The target was a FAS1 domain-containing protein from Oscillatoriales.

Target sequence: MTDTLKQPDRPLTIFAPTNQAFQKNPVSAQLLQPQNKEKLARVLKYHTIASLVTPEDVDRGTIKTVEGSTVKISVTPEGVVINDKIKTVKPSIEASNGVIVRIDNLLLPPDFGNW

Starting nanobody, numbered sequentially along the chain: DVQLVESGGGLVQAGGSLRVSCAASGRTSSIFVVGWFRQAPGKEREFVAAIIWFSGSTYYADSVKGRFTISRDSAKNTVYLQMNSLKPEDTAVYYCAADTDIWGSNIRYEDEYDYWGQGTQVTVSS

Modelled complex:
Amino acid sequence: MTDTLKQPDRPLTIFAPTNQAFQKNPVSAQLLQPQNKEKLARVLKYHTIASLVTPEDVDRGTIKTVEGSTVKISVTPEGVVINDKIKTVKPSIEASNGVIVRIDNLLLPPDFGNW
Amino acid sequence: DVQLVESGGGLVQAGGSLRVSCAASGRTSSIFVVGWFRQAPGKEREFVAAIIWFSGSTYYADSVKGRFTISRDSAKNTVYLQMNSLKPEDTAVYYCAADTDIWGSNIRYEDEYDYWGQGTQVTVSS
Repeated sequence: MTDTLKQPDRPLTIFAPTNQAFQKNPVSAQLLQPQNKEKLARVLKYHTIASLVTPEDVDRGTIKTVEGSTVKISVTPEGVVINDKIKTVKPSIEASNGVIVRIDNLLLPPDFGNW
Repeated sequence: DVQLVESGGGLVQAGGSLRVSCAASGRTSSIFVVGWFRQAPGKEREFVAAIIWFSGSTYYADSVKGRFTISRDSAKNTVYLQMNSLKPEDTAVYYCAADTDIWGSNIRYEDEYDYWGQGTQVTVSS
């Protein structure tokens, strides 16, 4: 993940759970345990897209993450919904190398399994 | 860096029809949603309708559903609001607004929109 962020002229989109969203999900505590370092890295990569998301990407409805799996993007009058249940939280944070999109829950890859 | 100009307002009798237009200029490729809002004298501005720029999906306030139609002409960068079966309570200044933030929270809320036109008056006489 860090190496991807250091590439010049390659802006990123990062999904970042709010503090409340992170604390409410019981998987968060599991991921922070030292034995889950590789699982945490995979989850962090799933929160990262190696480009700025465009309106065309949203119209297509799916976007590949740095983890390799896709996220599904749906537009509703109440906002953008990711993987049918995770909602974005305003405001997004613009940075020089991309955008941080706040979300109301943790994104987990599709084959993450039970914890 | 998106500019919006409304036109087409005027006086119309109840039961009549009117079309208002919203012409967009500047960085129009960044537009994600265009919405129409209205404000009657002494009242808060309220949502009327919205269109998702690239998909063409439309959304309406309950008070105008079935009577108003929002549409777009992407070649002219223009959004239209066709208002049919007009009632005196539709009297208001109509504003178009543009949202360029894909990651917004609710297209019915005016604080979602960063760019606003100056409005066009629609008056419906009884």

All structures and effects on binding described here were predicted by computation, not measured by experiment.

## Mutant 1: W103F/G104P

Variant W103F/G104P had a much lower predicted target affinity than the starting design. In the binder's CDR3, W103 had rested against a largely hydrophobic patch of target residues F15, V53, V80, T88 and V101, while its neighbor G104 only grazed the target. The swaps shrank the aromatic ring and stiffened the adjoining backbone. No reliable pose emerged, so the loss could not be traced to particular contacts.

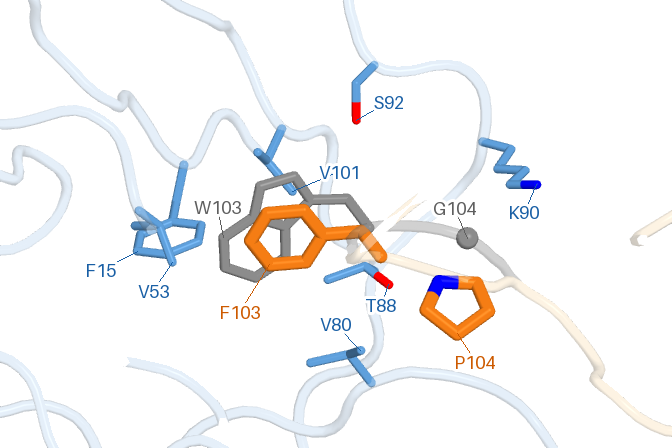
W103F/G104P near target F15, V53, V80, T88 and V101, with old side chains in gray, new ones in orange and target residues in blue. Each close-up shows one of several predicted models, with close polar atoms joined by dashes; the text follows the consensus of the predictions, so the two can differ.

## Mutant 2: W103F

The W103F variant showed poorer predicted binding than the starting design, which remained the current lead. Phenylalanine reached the same target residues as tryptophan and added a backbone hydrogen bond to target T88. The contacts alone therefore did not explain the decline, although the smaller ring may have covered the patch less fully.

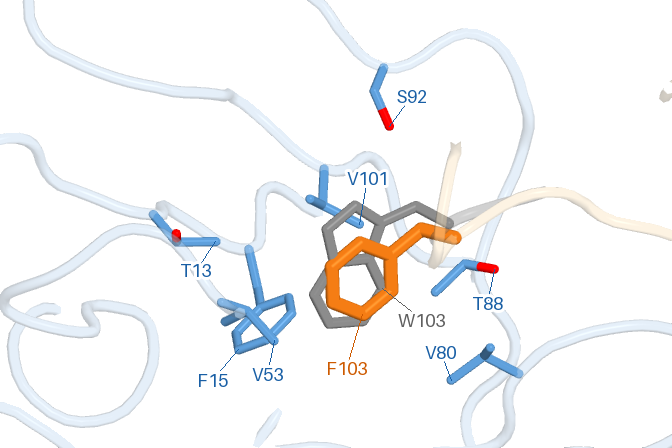
W103F among target F15, V53, V80, T88 and V101.

## Mutant 3: F32Y/F54I

Predicted affinity for the target was reduced after F32Y/F54I. In CDR1, F32 had spanned target P55, V58 and V75, but tyrosine retained only V75. In CDR2, isoleucine preserved the contact of F54 with target P55. Binder I102 also lost touch with target T54 and V58. An added hydroxyl may have suited this nonpolar surface poorly, though neither swap was tested alone.

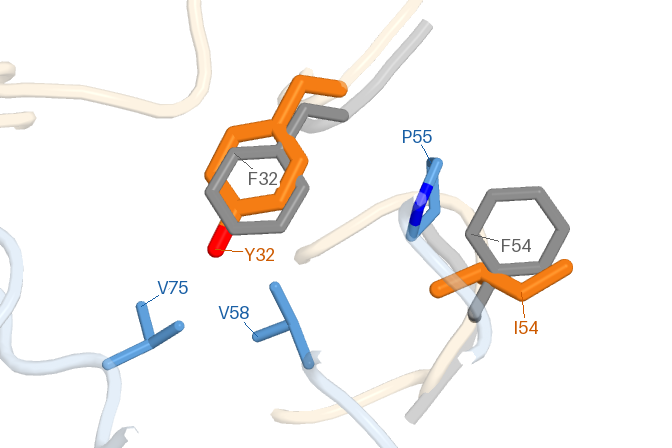
F32Y/F54I beside target P55, V58 and V75.

## Mutant 4: F32L/W103S

Relative to the current lead, F32L/W103S was predicted to be detrimental to binding. Leucine kept target P55 and V58 but no longer reached V75. Serine left the hydrophobic patch, lying against target K90 and hydrogen-bonding to S92, while binder I102 lost target T54, P55 and V58. New contacts elsewhere, including backbone hydrogen bonds to target T88 and K90, apparently did not make up for the lost nonpolar packing.

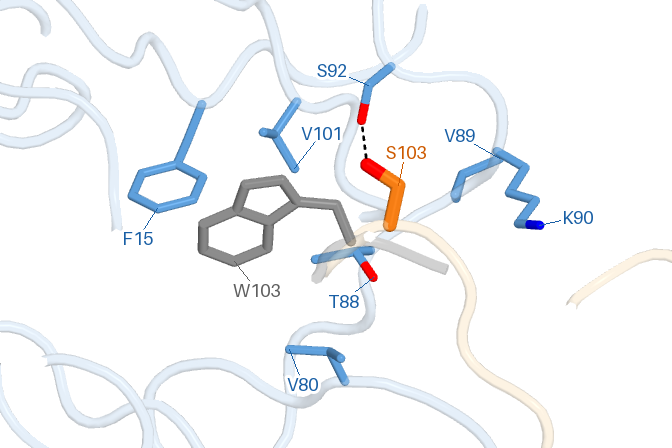
W103S with target F15, V80, T88, K90, S92 and V101.

## Mutant 5: I102W/I107K

Variant I102W/I107K had a far lower modelled affinity than the current lead. In CDR3, I102 had nestled against target V53, T54, P55 and V58, while I107 lay on target P77 and shared a backbone hydrogen bond with it. The mutant gave no dependable pose. Tryptophan's bulk, lysine's charge or both could have disturbed the fit.

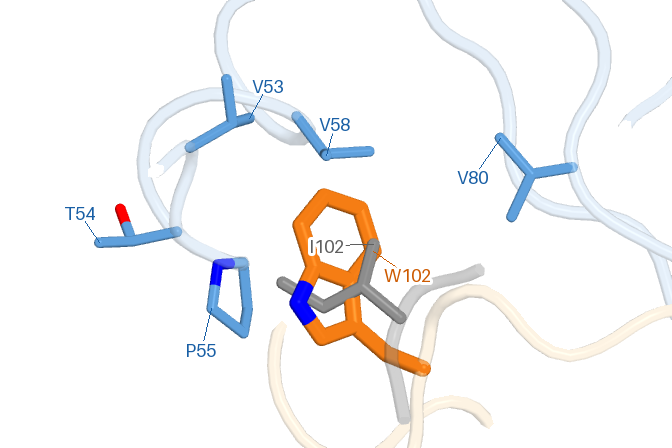
I102W near target V53, T54, P55, V58 and V80.

## Mutant 6: G104P

The G104P variant showed essentially unchanged predicted binding and was not carried forward. Glycine had only brushed target G79, V80 and T88, whereas proline sat against V80 and formed a backbone hydrogen bond with it. Binder D101 gained a salt bridge to target K90, but binder I102 lost target V58, perhaps offsetting the gains. Since proline was tolerated alone, the large decline in mutant 1 seemed to depend on combining it with W103F.

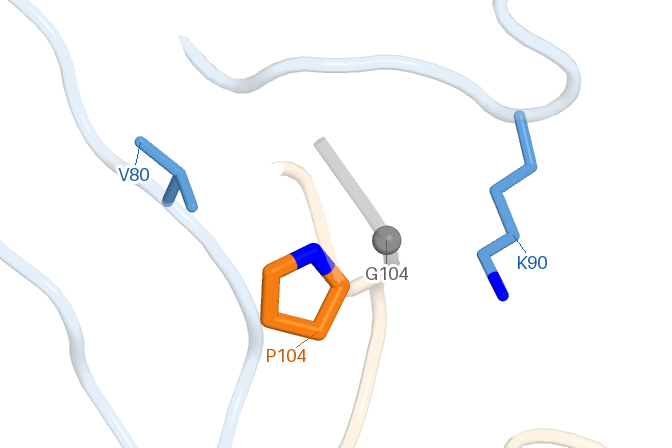
G104P with target V80 and K90.

## Mutant 7: S55T/R108N

Computed affinity for the target was reduced after S55T/R108N. In CDR2, threonine turned a glancing contact with target D59 into a closer one. In CDR3, R108 had lain along target P77 and formed a salt bridge with E78, and the short, neutral asparagine scarcely reached either. Losing that charge pair was a plausible cause, though the swaps were not separated.

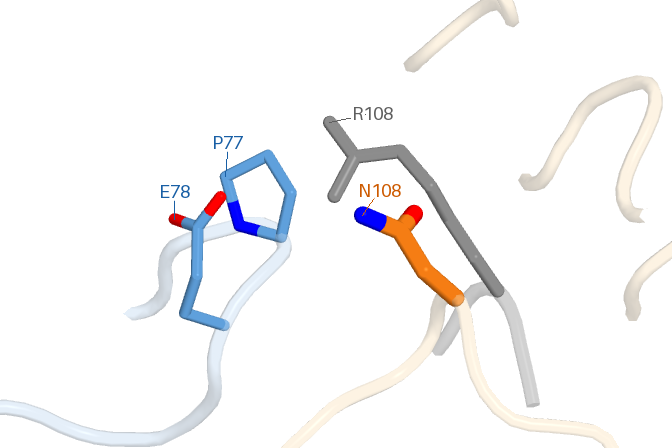
R108N beside target P77 and E78.

## Mutant 8: N106M/R108Q

N106M/R108Q was expected to be detrimental to binding, compared with the current lead. Methionine maintained the contact of binder N106 with target E78, but glutamine at 108 found no stable partner. As in mutant 7, the decline accompanied removal of the positive charge facing E78, although methionine could also have contributed.

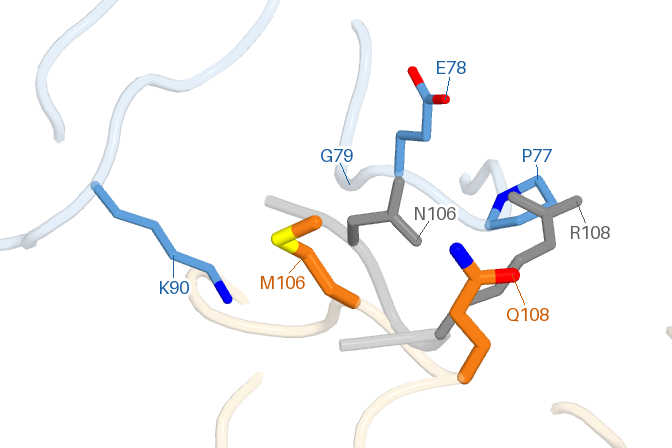
N106M/R108Q near target P77, E78, G79 and K90.

## Mutant 9: S55K

Variant S55K had a predicted affinity similar to that of the current lead, which was retained. Where serine had hardly met target D59, lysine lay against it and hydrogen-bonded to its backbone. No salt bridge appeared despite the opposite charges. The new contacts may have been worth too little to repay the cost of ordering a long, flexible side chain.

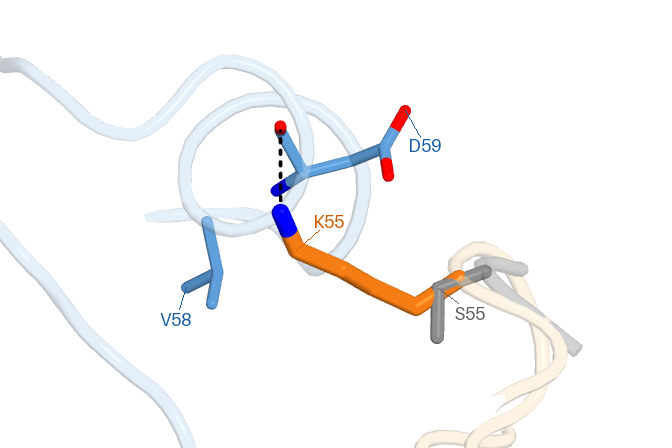
S55K beside target V58 and D59.

## Mutant 10: S105G

The S105G variant showed much better predicted binding and became the current lead. In CDR3, serine had made a backbone hydrogen bond with target G79. Glycine gave up that bond and only skimmed target P77, E78, G79 and K90, so its own contacts did not account for the gain. Because glycine can adopt backbone angles unfavorable to other residues, it may have let the loop settle with less strain. All subsequent mutants carried S105G.

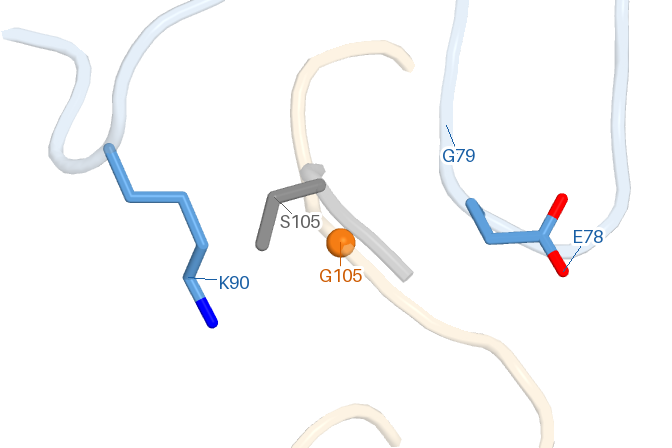
S105G near target E78, G79 and K90.

## Mutant 11: F32N

Predicted affinity after F32N was reduced relative to the new lead. Phenylalanine had covered target P55, V58 and V75, whereas asparagine kept only a faint contact with P55. Binder W103 picked up target I73, evidently without compensating. This single swap suggested that position 32 needed a large nonpolar side chain, consistent with the earlier tyrosine and leucine mutants.

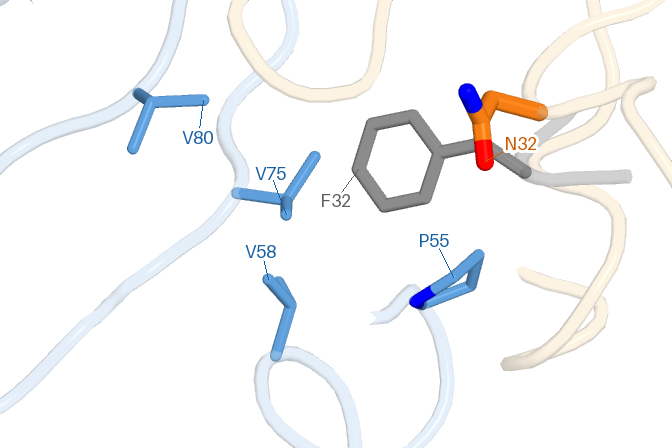
F32N with target P55, V58, V75 and V80.

## Mutant 12: I107R

I107R was predicted to be strongly detrimental to binding, relative to the current lead. Arginine preserved both the packing and the backbone hydrogen bond with target P77, and added a hydrogen bond to the backbone of target T76. Binder E112 also drew closer to target K90. However, binder F32 lost target V75, F54 lost target E56 and I102 lost target P55. The long, charged side chain seemed to loosen packing across all the CDRs, in keeping with the poor result for the lysine in mutant 5.

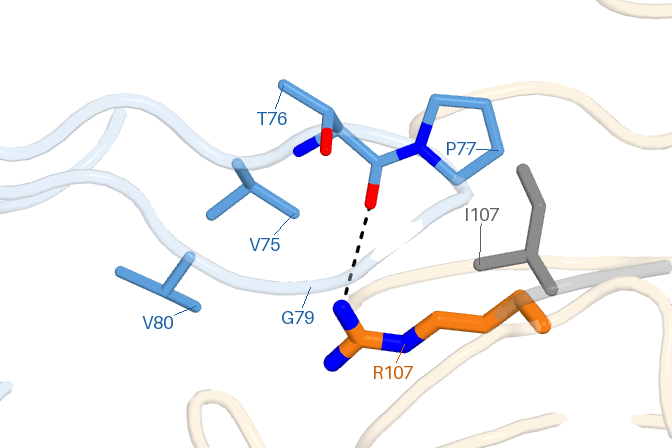
I107R beside target V75, T76, P77, G79 and V80.

## Mutant 13: I102V/G104Q

Variant I102V/G104Q had a lower computed affinity than the current lead. Valine, a carbon shorter than isoleucine, held target P55 but lost V53, T54 and V58. Glutamine replaced the light contacts of G104 with a hydrogen bond to the backbone of target T76. Binder D101, W103 and N106 gained interactions with target K90, I73 and E78, respectively. Thinner packing at 102 may have outweighed these additions, but an effect of glutamine could not be excluded.

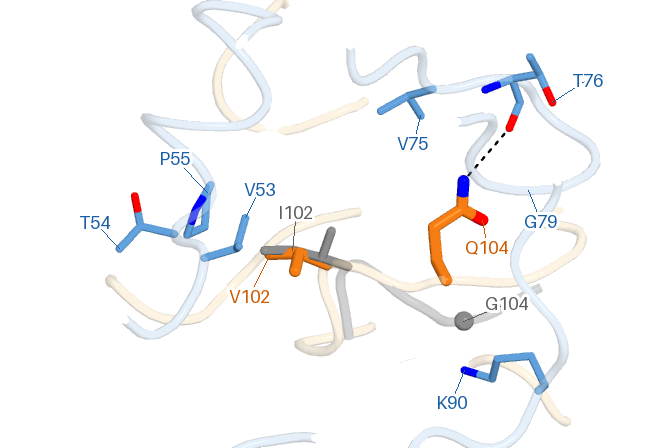
I102V/G104Q with target V53, T54, P55, V75, T76, G79 and K90.

## Mutant 14: I102Y

The I102Y variant showed much poorer predicted binding than the current lead. Tyrosine retained target V53 and V58 but lost T54 and P55, while binder F32 and F54 parted from target V58 and D59, respectively. New interactions, including a salt bridge from binder D99 to target K90, did not offset this. Together with the tryptophan and valine mutants, the result suggested a site closely matched to isoleucine's size and shape.

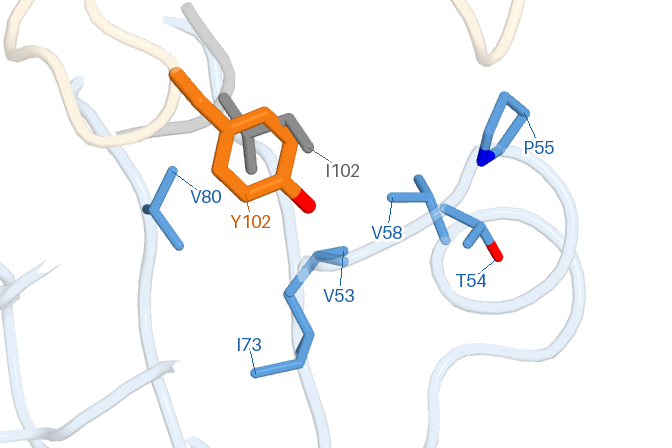
I102Y among target V53, T54, P55, V58, I73 and V80.

## Mutant 15: F32T/R108L

Modelled affinity for the target was greatly reduced after F32T/R108L. Threonine made no lasting contact where F32 had covered target P55, V58 and V75. Leucine could not replace the salt bridge to target E78 and only grazed P77. Binder I102 also lost target V58, though W103 gained target I73. Weakening a hydrophobic anchor and a charge pair together probably explained the size of the decline.

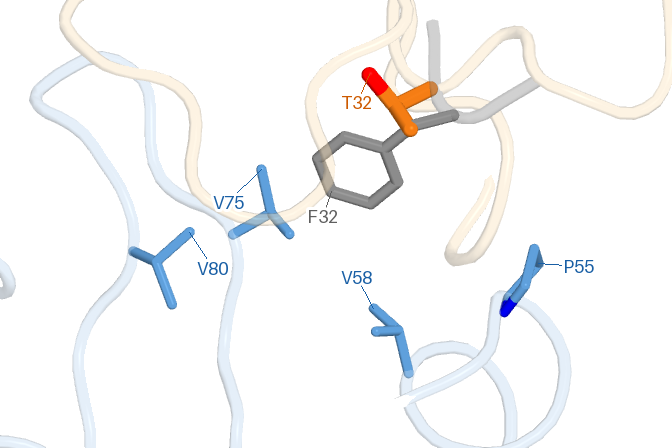
F32T near target P55, V58, V75 and V80.

## Mutant 16: I31L/F54L

I31L/F54L was predicted to be beneficial for binding, and this mutant became the current lead. In CDR1, leucine at 31 touched target P55 only lightly, as isoleucine had. Leucine at 54 met target P55, E56 and D59, just as phenylalanine had in the preceding lead. The unchanged partners left the gain unexplained. A flexible aliphatic side chain may have fitted this short target helix better than a ring, but neither swap could be credited individually.

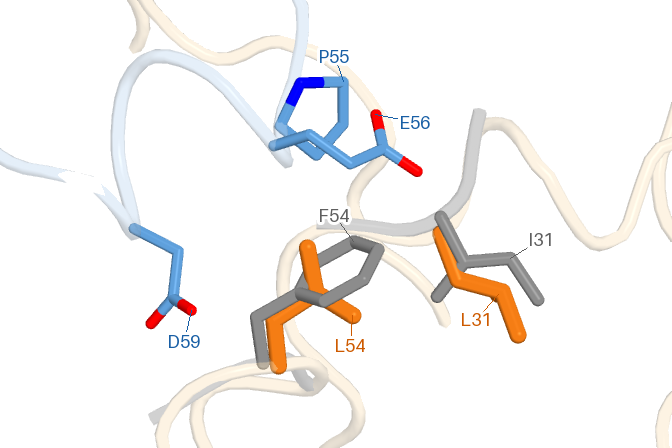
I31L/F54L beside target P55, E56 and D59.

## Mutant 17: S29I/Y59R

Variant S29I/Y59R had a much lower predicted affinity than the current lead. In CDR1, isoleucine lost the slight contact that S29 had made with target P55. In CDR2, arginine kept the contact of Y59 with target P77 and added a salt bridge to E78. However, the pose shifted, separating binder L54 from target E56, I102 from target P55 and R108 from target P77. The displacement seemed to cost more than the salt bridge supplied, though either swap could have caused it.

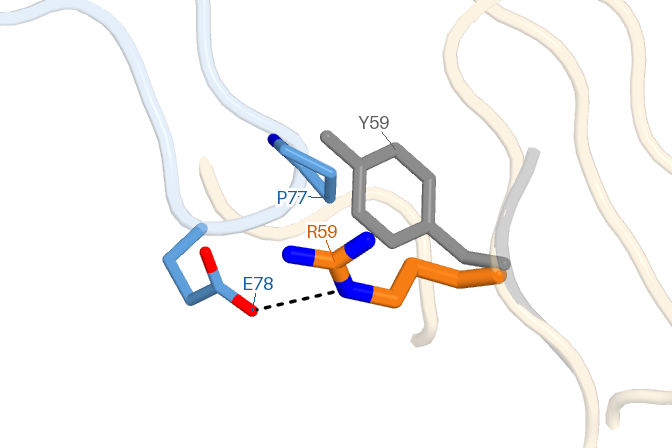
Y59R near target P77 and E78, with the old binder superimposed on the new pose.

## What the predictions favored

The best design overall was mutant 16, which carried I31L/F54L/S105G. It had a confidently modelled interface and was predicted to bind far better than the starting nanobody.

Final sequence: DVQLVESGGGLVQAGGSLRVSCAASGRTSSLFVVGWFRQAPGKEREFVAAIIWLSGSTYYADSVKGRFTISRDSAKNTVYLQMNSLKPEDTAVYYCAADTDIWGGNIRYEDEYDYWGQGTQVTVSS

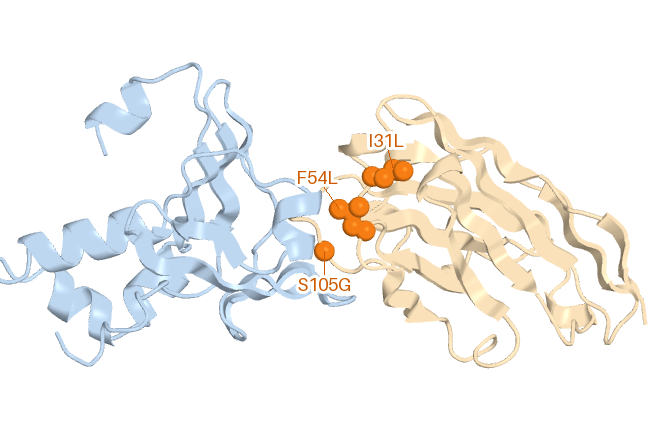
The final complex, with the target in pale blue, the binder in pale orange and side chains that differ from the start as orange spheres.

The predictions favored a binder that covered the target's nonpolar surface with well-matched side chains. These were tryptophan at 103 for the patch around target F15, V80 and V101, isoleucine at 102 for target V53, T54, P55 and V58, and phenylalanine at 32 for target V58 and V75. Binder I107 and Y59 lay against target P77, with I107 also supplying a backbone hydrogen bond. Glycine was preferred to serine at 105, and leucines at 31 and 54 were favored as a pair.

Arginine at 108 appeared worth keeping opposite target E78, although it was never swapped alone. Binder I52 against target V75 and the salt bridge from binder E112 to target K90 also belonged to the final interface, but neither residue was varied.

The predictions argued against smaller side chains at 103, small or polar ones at 32, bulky aromatics at 102 and long, positively charged ones at 107. Extra hydrogen bonds and salt bridges brought no predicted benefit when they came at the expense of existing packing.